The target is a DNA-binding helix-turn-helix protein from Bacteroidota, possibly a single domain of it: MKNMNRIKSVLADTGHTGKWLADQLEKAPVTISKWCTNTSQPSLETIHRIAEILNVQPGDLLTKI

The starting design is a 94-residue minibinder: SSPWEEQIEAAAEEYGVSEDDFVRFFRERGVSEARARSLYAPGVTAVEMVFDTIDPDDEEERAEVSEFMRERFGLTEEEVEIAWEYVERLRAQQ

Predicted starting complex, target first:
């Protein structure tokens, strides 16, 4: 497993929960949970969608190499 | 530590998961110490999922987490049930 995204951290920094994000994206909570724990990764399209919703840059949602 | 190990450590600290307590909980329920230690990172992942996003009282969400734990991490059905008991114990301590 690889830690490739910072979705959980950015949600916390912007004052939101994973459940809230699941509602925003109209996706099953387990799907968001897998992203937040880095056990699964969203598509690049979804990364951009999340960035728009949270008013951050897409790169803010990616771990640093 | 790898970034994955760092995420597990951070989540364990955030949700109050003690590895020794986790291992003891599983050992008391018939899981060997070595197996219980191997289940620690998956167990912290389950705790994080439930505390952050999953409604453990929603049968569909619960079933999806259970299936994920079995398929991704290889937990047996019994081990998944033990993990849910552990999660519920942590929630009761809040």
């Amino acid at each position: 497993m690889k830690n490739m995204n910072r979705i959980k951290s950015v949600l916390a920094d912007t004052g939101h929960t994973g459940k809230w994000l699941a509602d925003q994206l109209e996706k099953a909570p387990v799907t968001i949970s897998k992203w937040c724990t880095n056990t699964s990764q969203p598509s690049l399209e979804t990364i951009h969608r999340i960035a728009e919703i949270l008013n951050v840059q897409p790169g803010d949602l990616l771990t640093k190499i | 530590s790898s970034p994955w190990e760092e995420q597990i450590e951070a989540a364990a600290e955030e949700y109050g998961v003690s590895e020794d307590d986790f291992v003891r909980f599983f050992r008391e329920r018939g899981v060997s110490e070595a197996r219980a230690r191997s289940l620690y990172a998956p167990g912290v992942t389950a705790v994080e999922m439930v505390f952050d996003t999953i409604d453990p009282d929603d049968e569909e969400e619960r079933a999806e987490v259970s299936e994920f734990m079995r398929e991704r991490f290889g937990l047996t059905e019994e081990e998944v049930e033990i993990a849910w008991e552990y999660v519920e114990r942590l929630r009761a301590q809040q």

The site takes in the target's helical residues K8, G18, K19, P29, V30, I32, S33, K34, C36 and T37, and its loop residues M1, N3, N38 and T39. The binder meets it with helices 1, 3 and 4 and the loop residue I54. All structures and binding effects described here are computed predictions, and none has been measured. Each design is made from the template, the best design so far, and compared with it. Swaps always refer to binder residues.

Design 1 combines P3M in helix 1 with E61N and F73Y in helix 4, and scores below the template. M3 lies against target N3 as the proline did. N61 gives up the salt bridge to target K19 and only grazes P29, while Y73 just brushes target M1 and T39 where the phenylalanine rested on M1. Binder I54 and R72 also lose touch with target S33 and M1, respectively. The interface loosens in several places, and no one swap can be blamed.

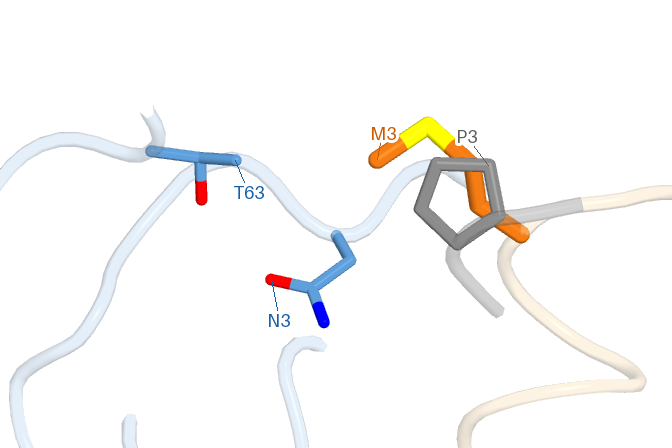
P3M beside target N3 and T63, with the old side chain in gray, the new one in orange and target residues in blue. Only one of the repeated predictions is pictured each time, with dashes for its possible hydrogen bonds; the text goes by what most predictions agree on, which may be fewer bonds.

Design 2 makes the swap E64V in helix 4. Predicted binding is much weaker. Both side chains rest against target V30, so the contacts do not explain the drop. Valine might seem a natural partner for another valine, but it is shorter than glutamate and a poorer helix former, and it removes a charge facing a lysine-rich target.

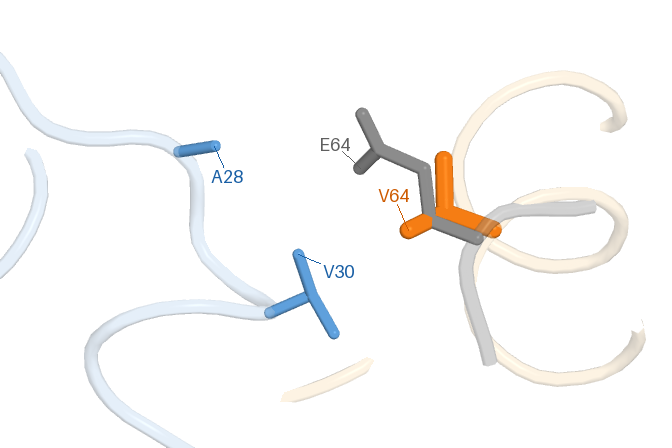
E64V with target A28 and V30.

Design 3 carries T45V, E48Q and T53H, all in helix 3, and is superior by the score. V45 keeps target T37 and adds T39, which binder F73 now reaches too. Q48 stays against target K8 and T37 without the salt bridge. H53 retains target G18 and S33, trading P29 and a backbone hydrogen bond with K19 for I32 and C36. Elsewhere, binder Q7 loses its bond to the target C36 backbone, I54 leaves target S33, and E61 loses its salt bridge to target K19. A closer fit may outweigh the lost polar links, though the credit cannot be divided. All three swaps enter the template.

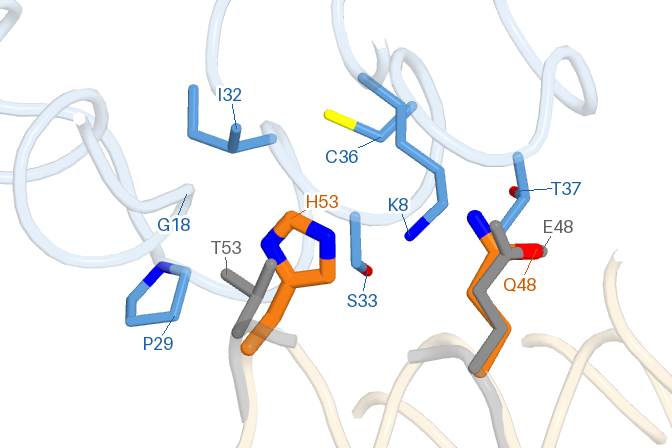
T53H and E48Q among target K8, G18, P29, I32, S33, C36 and T37.

Design 4, with P3Q in helix 1, scores far below the template. Glutamine keeps the contact with target N3 and even adds a hydrogen bond to the backbone of target K64, so the contacts offer no reason for the loss. Proline suits the start of a helix, and its rigidity may be worth more here than an extra bond.

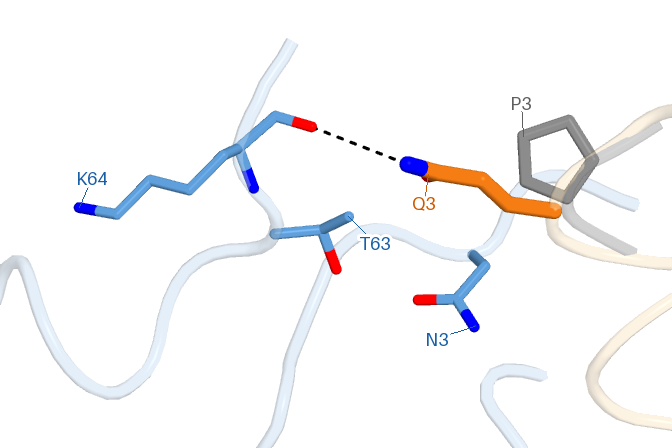
P3Q near target N3, T63 and K64.

Design 5 tries Q48M in helix 3, and predicted binding is far weaker. Methionine touches target K8 and T37 just as glutamine does, though binder F73 slips off target T39. A plausible reading is that a nonpolar side chain is a poor neighbour for the charged tip of K8.

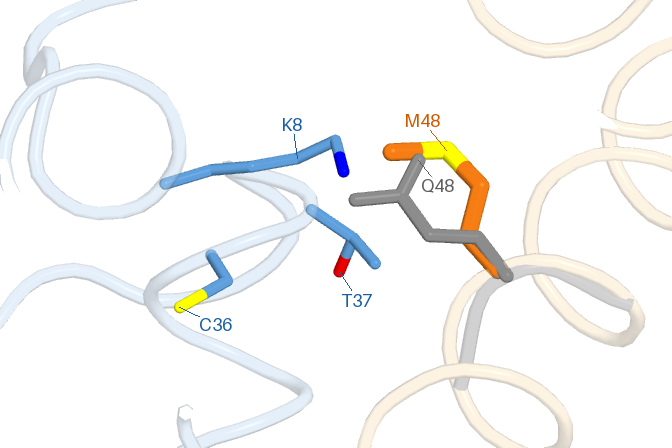
Q48M with target K8, C36 and T37.

Design 6 introduces E61Q in helix 4 and scores above the template. Residue 61 lies against target P29 before and after, and binder I54 loses its own contact with P29, so the contacts do not account for the gain. With the salt bridge to target K19 already gone, a neutral amide of the same length may sit beside the proline more easily than a charge. Q61 is carried forward.

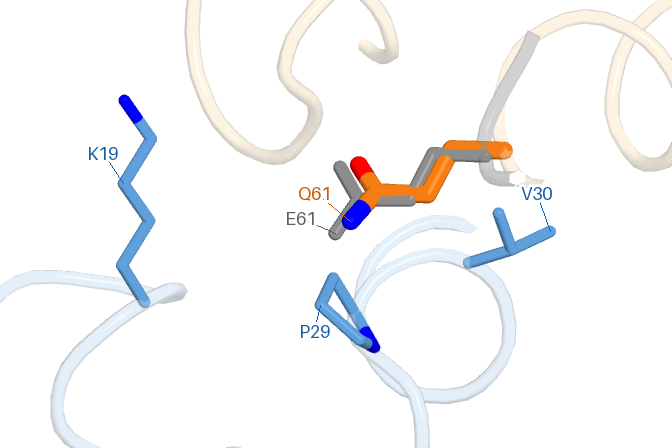
E61Q beside target K19, P29 and V30.

Design 7 pairs Q7Y in helix 1 with R72L in helix 4. It is greatly inferior by the score, and the complex cannot be modelled reliably. In the template, Q7 hydrogen-bonds to target N3, N38 and the T37 backbone, while R72 lies along target M1 and bonds to the T39 backbone. Tyrosine is unlikely to reproduce the amide's network and leucine has no polar group, so either swap could be responsible.

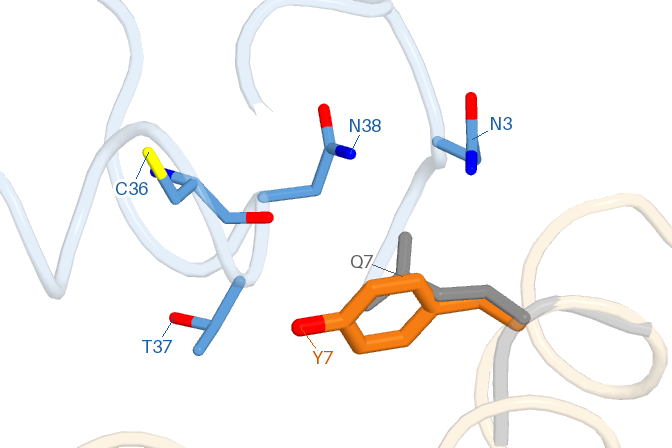
Q7Y laid onto the earlier design's pose, with target N3, C36, T37 and N38.

With Y15R in helix 1, M49Q in helix 3 and F73A in helix 4, design 8 scores far below the template. Its placement on the target is too uncertain to read new contacts. The swaps remove the tyrosine that bonds to target K8, the methionine against S33 and the ring that covers M1 and T39. A positive charge near K8 and the loss of nonpolar surface are both plausible costs.

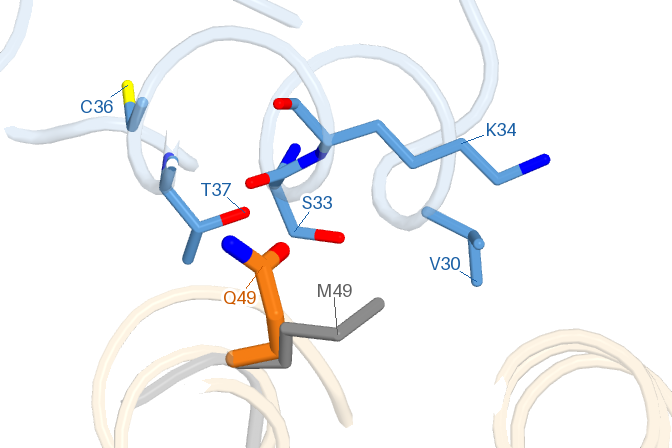
M49Q laid onto the earlier design's pose, with target V30, S33, K34, C36 and T37.

Design 9 brings together Q7M and E14N in helix 1 and F68Y in helix 4, and its predicted binding is much weaker. M7 touches target N3, T37 and N38 but cannot make glutamine's hydrogen bonds. N14 loses the salt bridge to target K8, and binder Y15 and Q48 let go of that lysine too. Y68 stays against target K34 and T39 and adds hydrogen bonds to T39, which apparently cannot make up for the losses along helix 1.

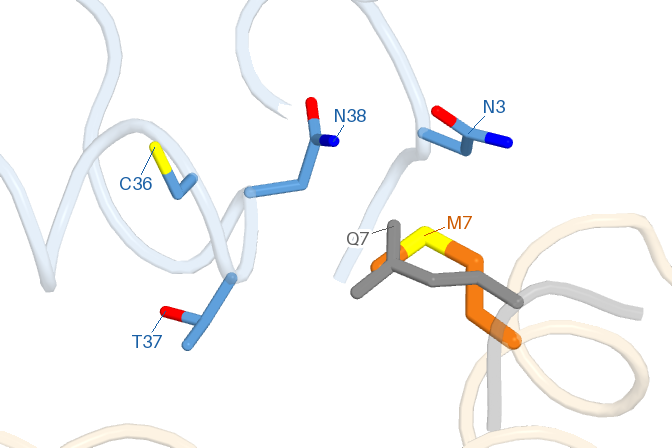
Q7M with target N3, C36, T37 and N38.

Design 10 has H53I in helix 3 plus F68H and M69L in helix 4, and scores about level with the template. I53 keeps target G18, I32 and S33 but exchanges C36 for P29. H68 keeps target K34 and T39 and adds a hydrogen bond to T39. Residue 69 has no lasting contact with the target in either form. Binder I54 gains target P29 and S33, and Q61 gains target V30. The swaps may be neutral or may cancel out, and the template stays unchanged.

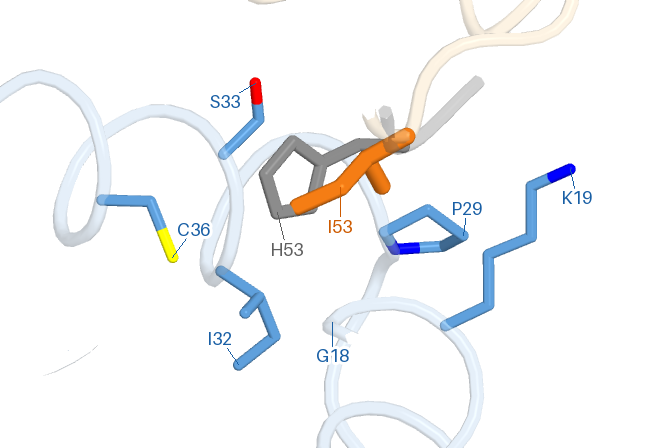
H53I among target G18, K19, P29, I32, S33 and C36.

Design 11 joins Q48R in helix 3 to H53I and F68H. It is far inferior by the score and yields no trustworthy binding pose. Since the latter two swaps were tolerated alongside M69L, suspicion falls on the arginine. It replaces a glutamine lying against target K8 and T37, and would bring a bulky positive group up to a positive lysine.

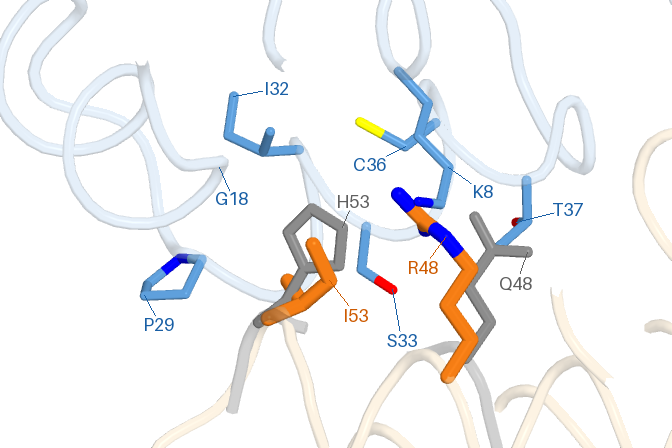
H53I and Q48R with target K8, G18, P29, I32, S33, C36 and T37.

Design 12 makes the swap I54V in the loop after helix 3, and predicted binding is much weaker. Valine still meets target V30, and binder W4 gains a contact with target T39, so no lost contact explains the result. The extra carbon of isoleucine may be needed to fill the space beside V30 or to hold the loop in shape.

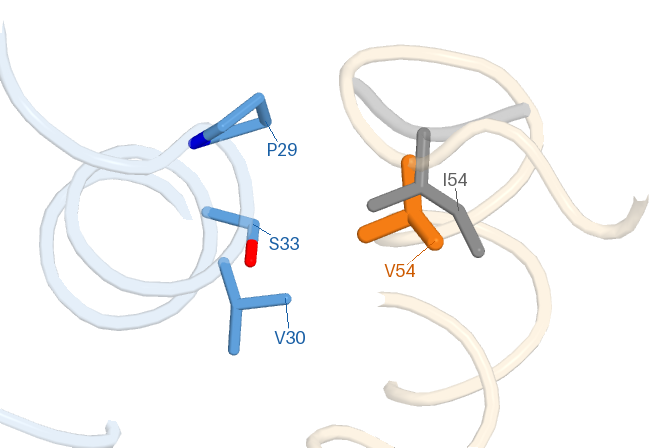
I54V next to target P29, V30 and S33.

Design 13, Y15D in helix 1, scores far below the template. Tyrosine hydrogen-bonds to target K8, whereas aspartate makes no consistent contact with the target. Binder Q48 also loses K8, and P3 loses target N3. Although its charge complements lysine, aspartate is probably too short to reach from this position.

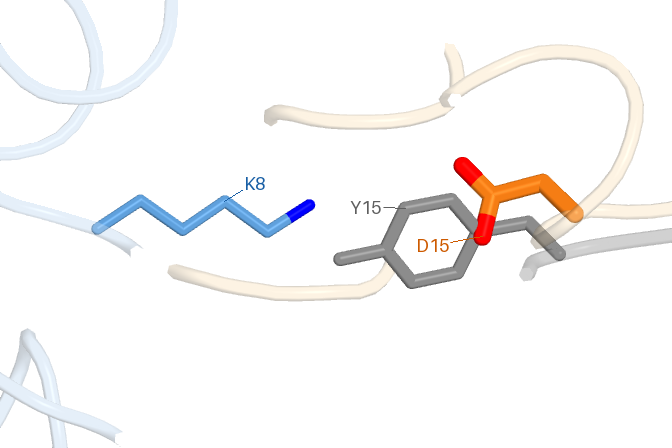
Y15D and target K8.

Design 14 restores two starting residues in helix 3 through V45T and Q48E, and adds F68H. By the score it is markedly inferior. T45 keeps target T37 but loses T39, E48 regains the salt bridge to target K8, and H68 bonds to target T39. Binder H53 loses target G18, while Q7 and V65 gain the target's C36 backbone and V30, respectively. The added polar links do not rescue the design, which suggests that V45, Q48 or both contribute to the earlier gain.

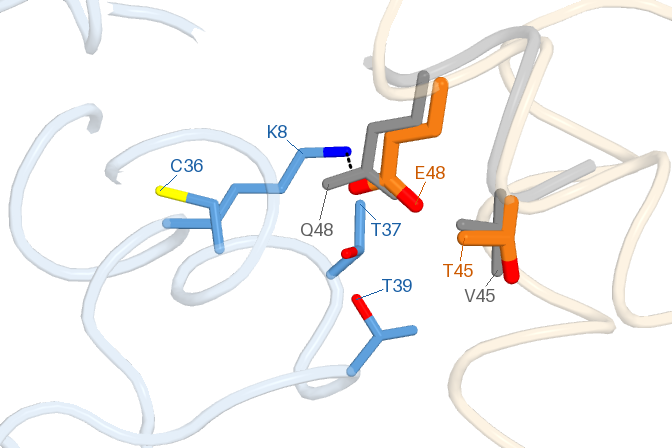
Q48E and V45T with target K8, C36, T37 and T39.

Design 15 combines F68H and R72T in helix 4. Predicted binding is stronger. H68 keeps a ring against target K34 and T39 while adding a hydrogen bond to T39. T72 still touches target M1 but gives up arginine's bond to the T39 backbone, and binder I54 regains target P29. Histidine may take over the polar role at T39, with threonine removing a positive charge near a basic target. Neither swap is tested alone, and both join the template.

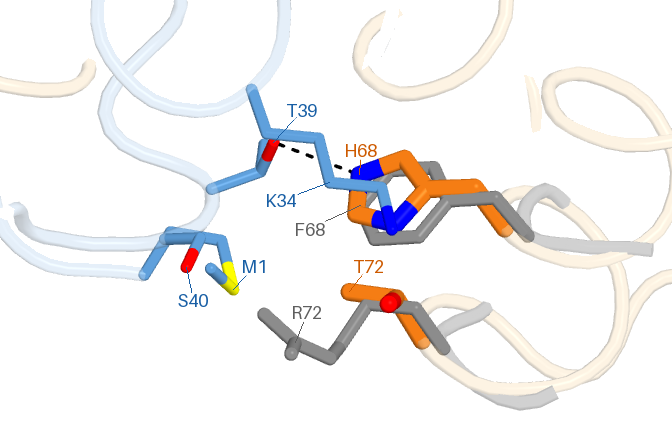
F68H and R72T beside target M1, K34, T39 and S40.

Design 16 carries Y15F in helix 1, H53Y in helix 3 and F73P in helix 4, and scores far below the template. Y53 meets target G18, I32, S33 and C36 as histidine did, and binder M49 gains target K34. F15 lacks the hydroxyl that bonded to target K8, and binder E14, Q48 and D52 lose that lysine as well. P73 no longer reaches target M1 or T39 and may distort its helix. The loss of the K8 cluster is a likely cause, but it cannot be pinned on one swap.

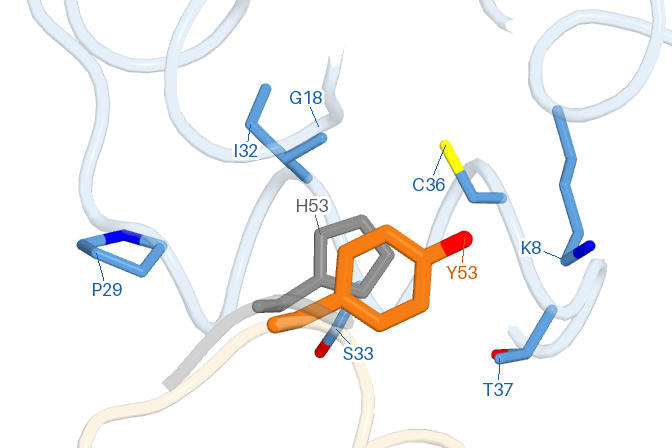
H53Y among target K8, G18, P29, I32, S33, C36 and T37.

For design 17, the swap is E14F in helix 1, and predicted binding is far weaker. Glutamate's salt bridge to target K8 disappears, and the ring finds no stable partner on the target. Binder Y15 and Q48 also lose K8, and H53 loses target G18. Together with the similar pattern in the E14N design, this suggests that E14 holds the lysine where its other partners can reach it.

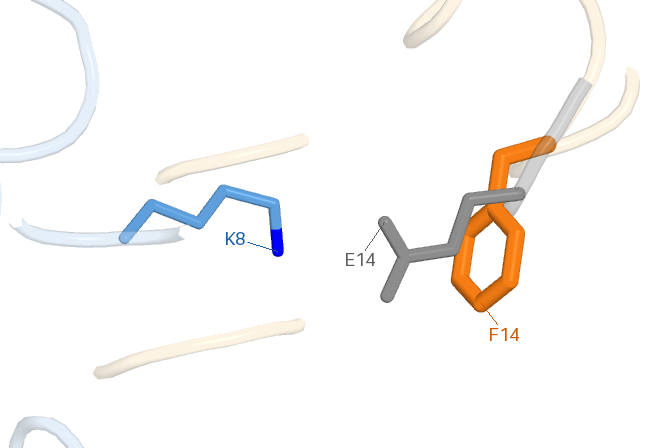
E14F and target K8.

Design 18 has H53I in helix 3 with E60R and H68F in helix 4. It is strongly inferior by the score. I53 again trades target C36 for P29, and residue 60 stays off the interface. F68 keeps target K34 and T39 but loses the hydrogen bond, and binder T72 leaves target M1. New contacts from binder W4 to target N38 and from I54 to target S33 do not compensate. With both residues 68 and 72 unbonded to T39, the target's loop may be poorly held, although the charge reversal at 60 could also hurt.

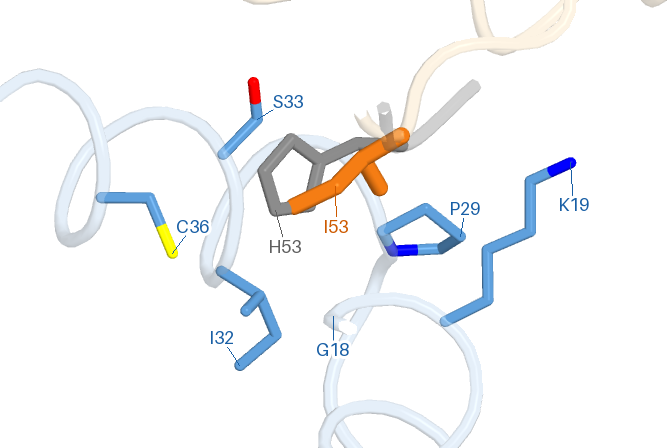
H53I with target G18, K19, P29, I32, S33 and C36.

Design 19 makes the single swap T72L in helix 4 and scores far below the template, with no dependable model of the complex. Threonine had rested against target M1, and there are no new contacts to interpret. Leucine here also featured in design 7, whereas arginine and threonine both support a defined complex. The position may need a polar side chain, or leucine may simply have the wrong shape.

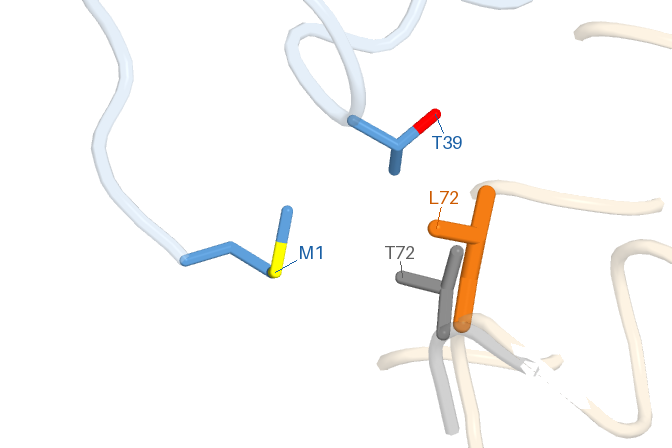
T72L laid onto the earlier design's pose, with target M1 and T39.

The best design overall is design 15, which carries T45V, E48Q, T53H, E61Q, F68H and R72T. It scores far above the starting design, and its interface is predicted with confidence: SSPWEEQIEAAAEEYGVSEDDFVRFFRERGVSEARARSLYAPGVVAVQMVFDHIDPDDEEQRAEVSEHMRETFGLTEEEVEIAWEYVERLRAQQ

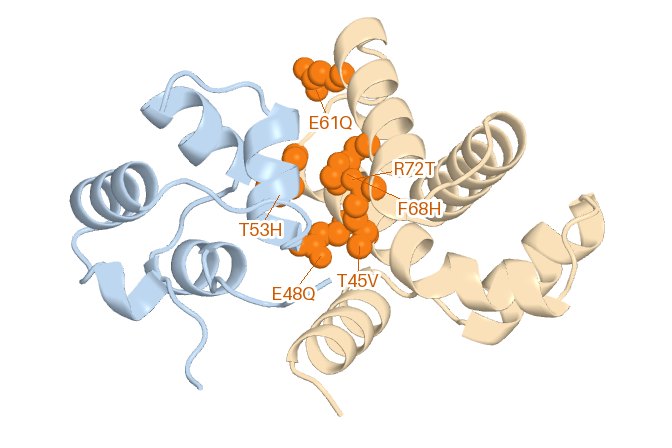
The whole final complex, with the target in pale blue, the binder in pale orange and the side chains that differ from the start as orange spheres.

The predictions favor a binder that surrounds target K8 with acidic side chains at 14 and 52, a tyrosine hydroxyl at 15 and a neutral glutamine at 48. Shortening residue 15, putting a nonpolar residue at 14 or 48, or bringing arginine close to the lysine all go with weaker predicted binding. Nearby, they favor proline at 3 against target N3 and glutamine at 7 bonding to target N3, N38 and the T37 backbone.

Along the target's stretch from P29 to T37, the preferred binder offers valine at 45, methionine at 49 and histidine at 53, where isoleucine is tolerated in one combination. Around target P29 and V30 it keeps isoleucine at 54, glutamine at 61 and glutamate at 64, and valine is to be avoided at both 54 and 64. At target M1 and T39, the predictions favor the rings of binder W4 and F73, a hydrogen-bonding histidine at 68 and threonine, not leucine, at 72. Several of these preferences rest on combined swaps or untested positions and are less certain. Throughout, an added hydrogen bond, salt bridge or nonpolar side chain does not by itself mean stronger predicted binding, and the models favor side chains whose length and polarity match their particular spot.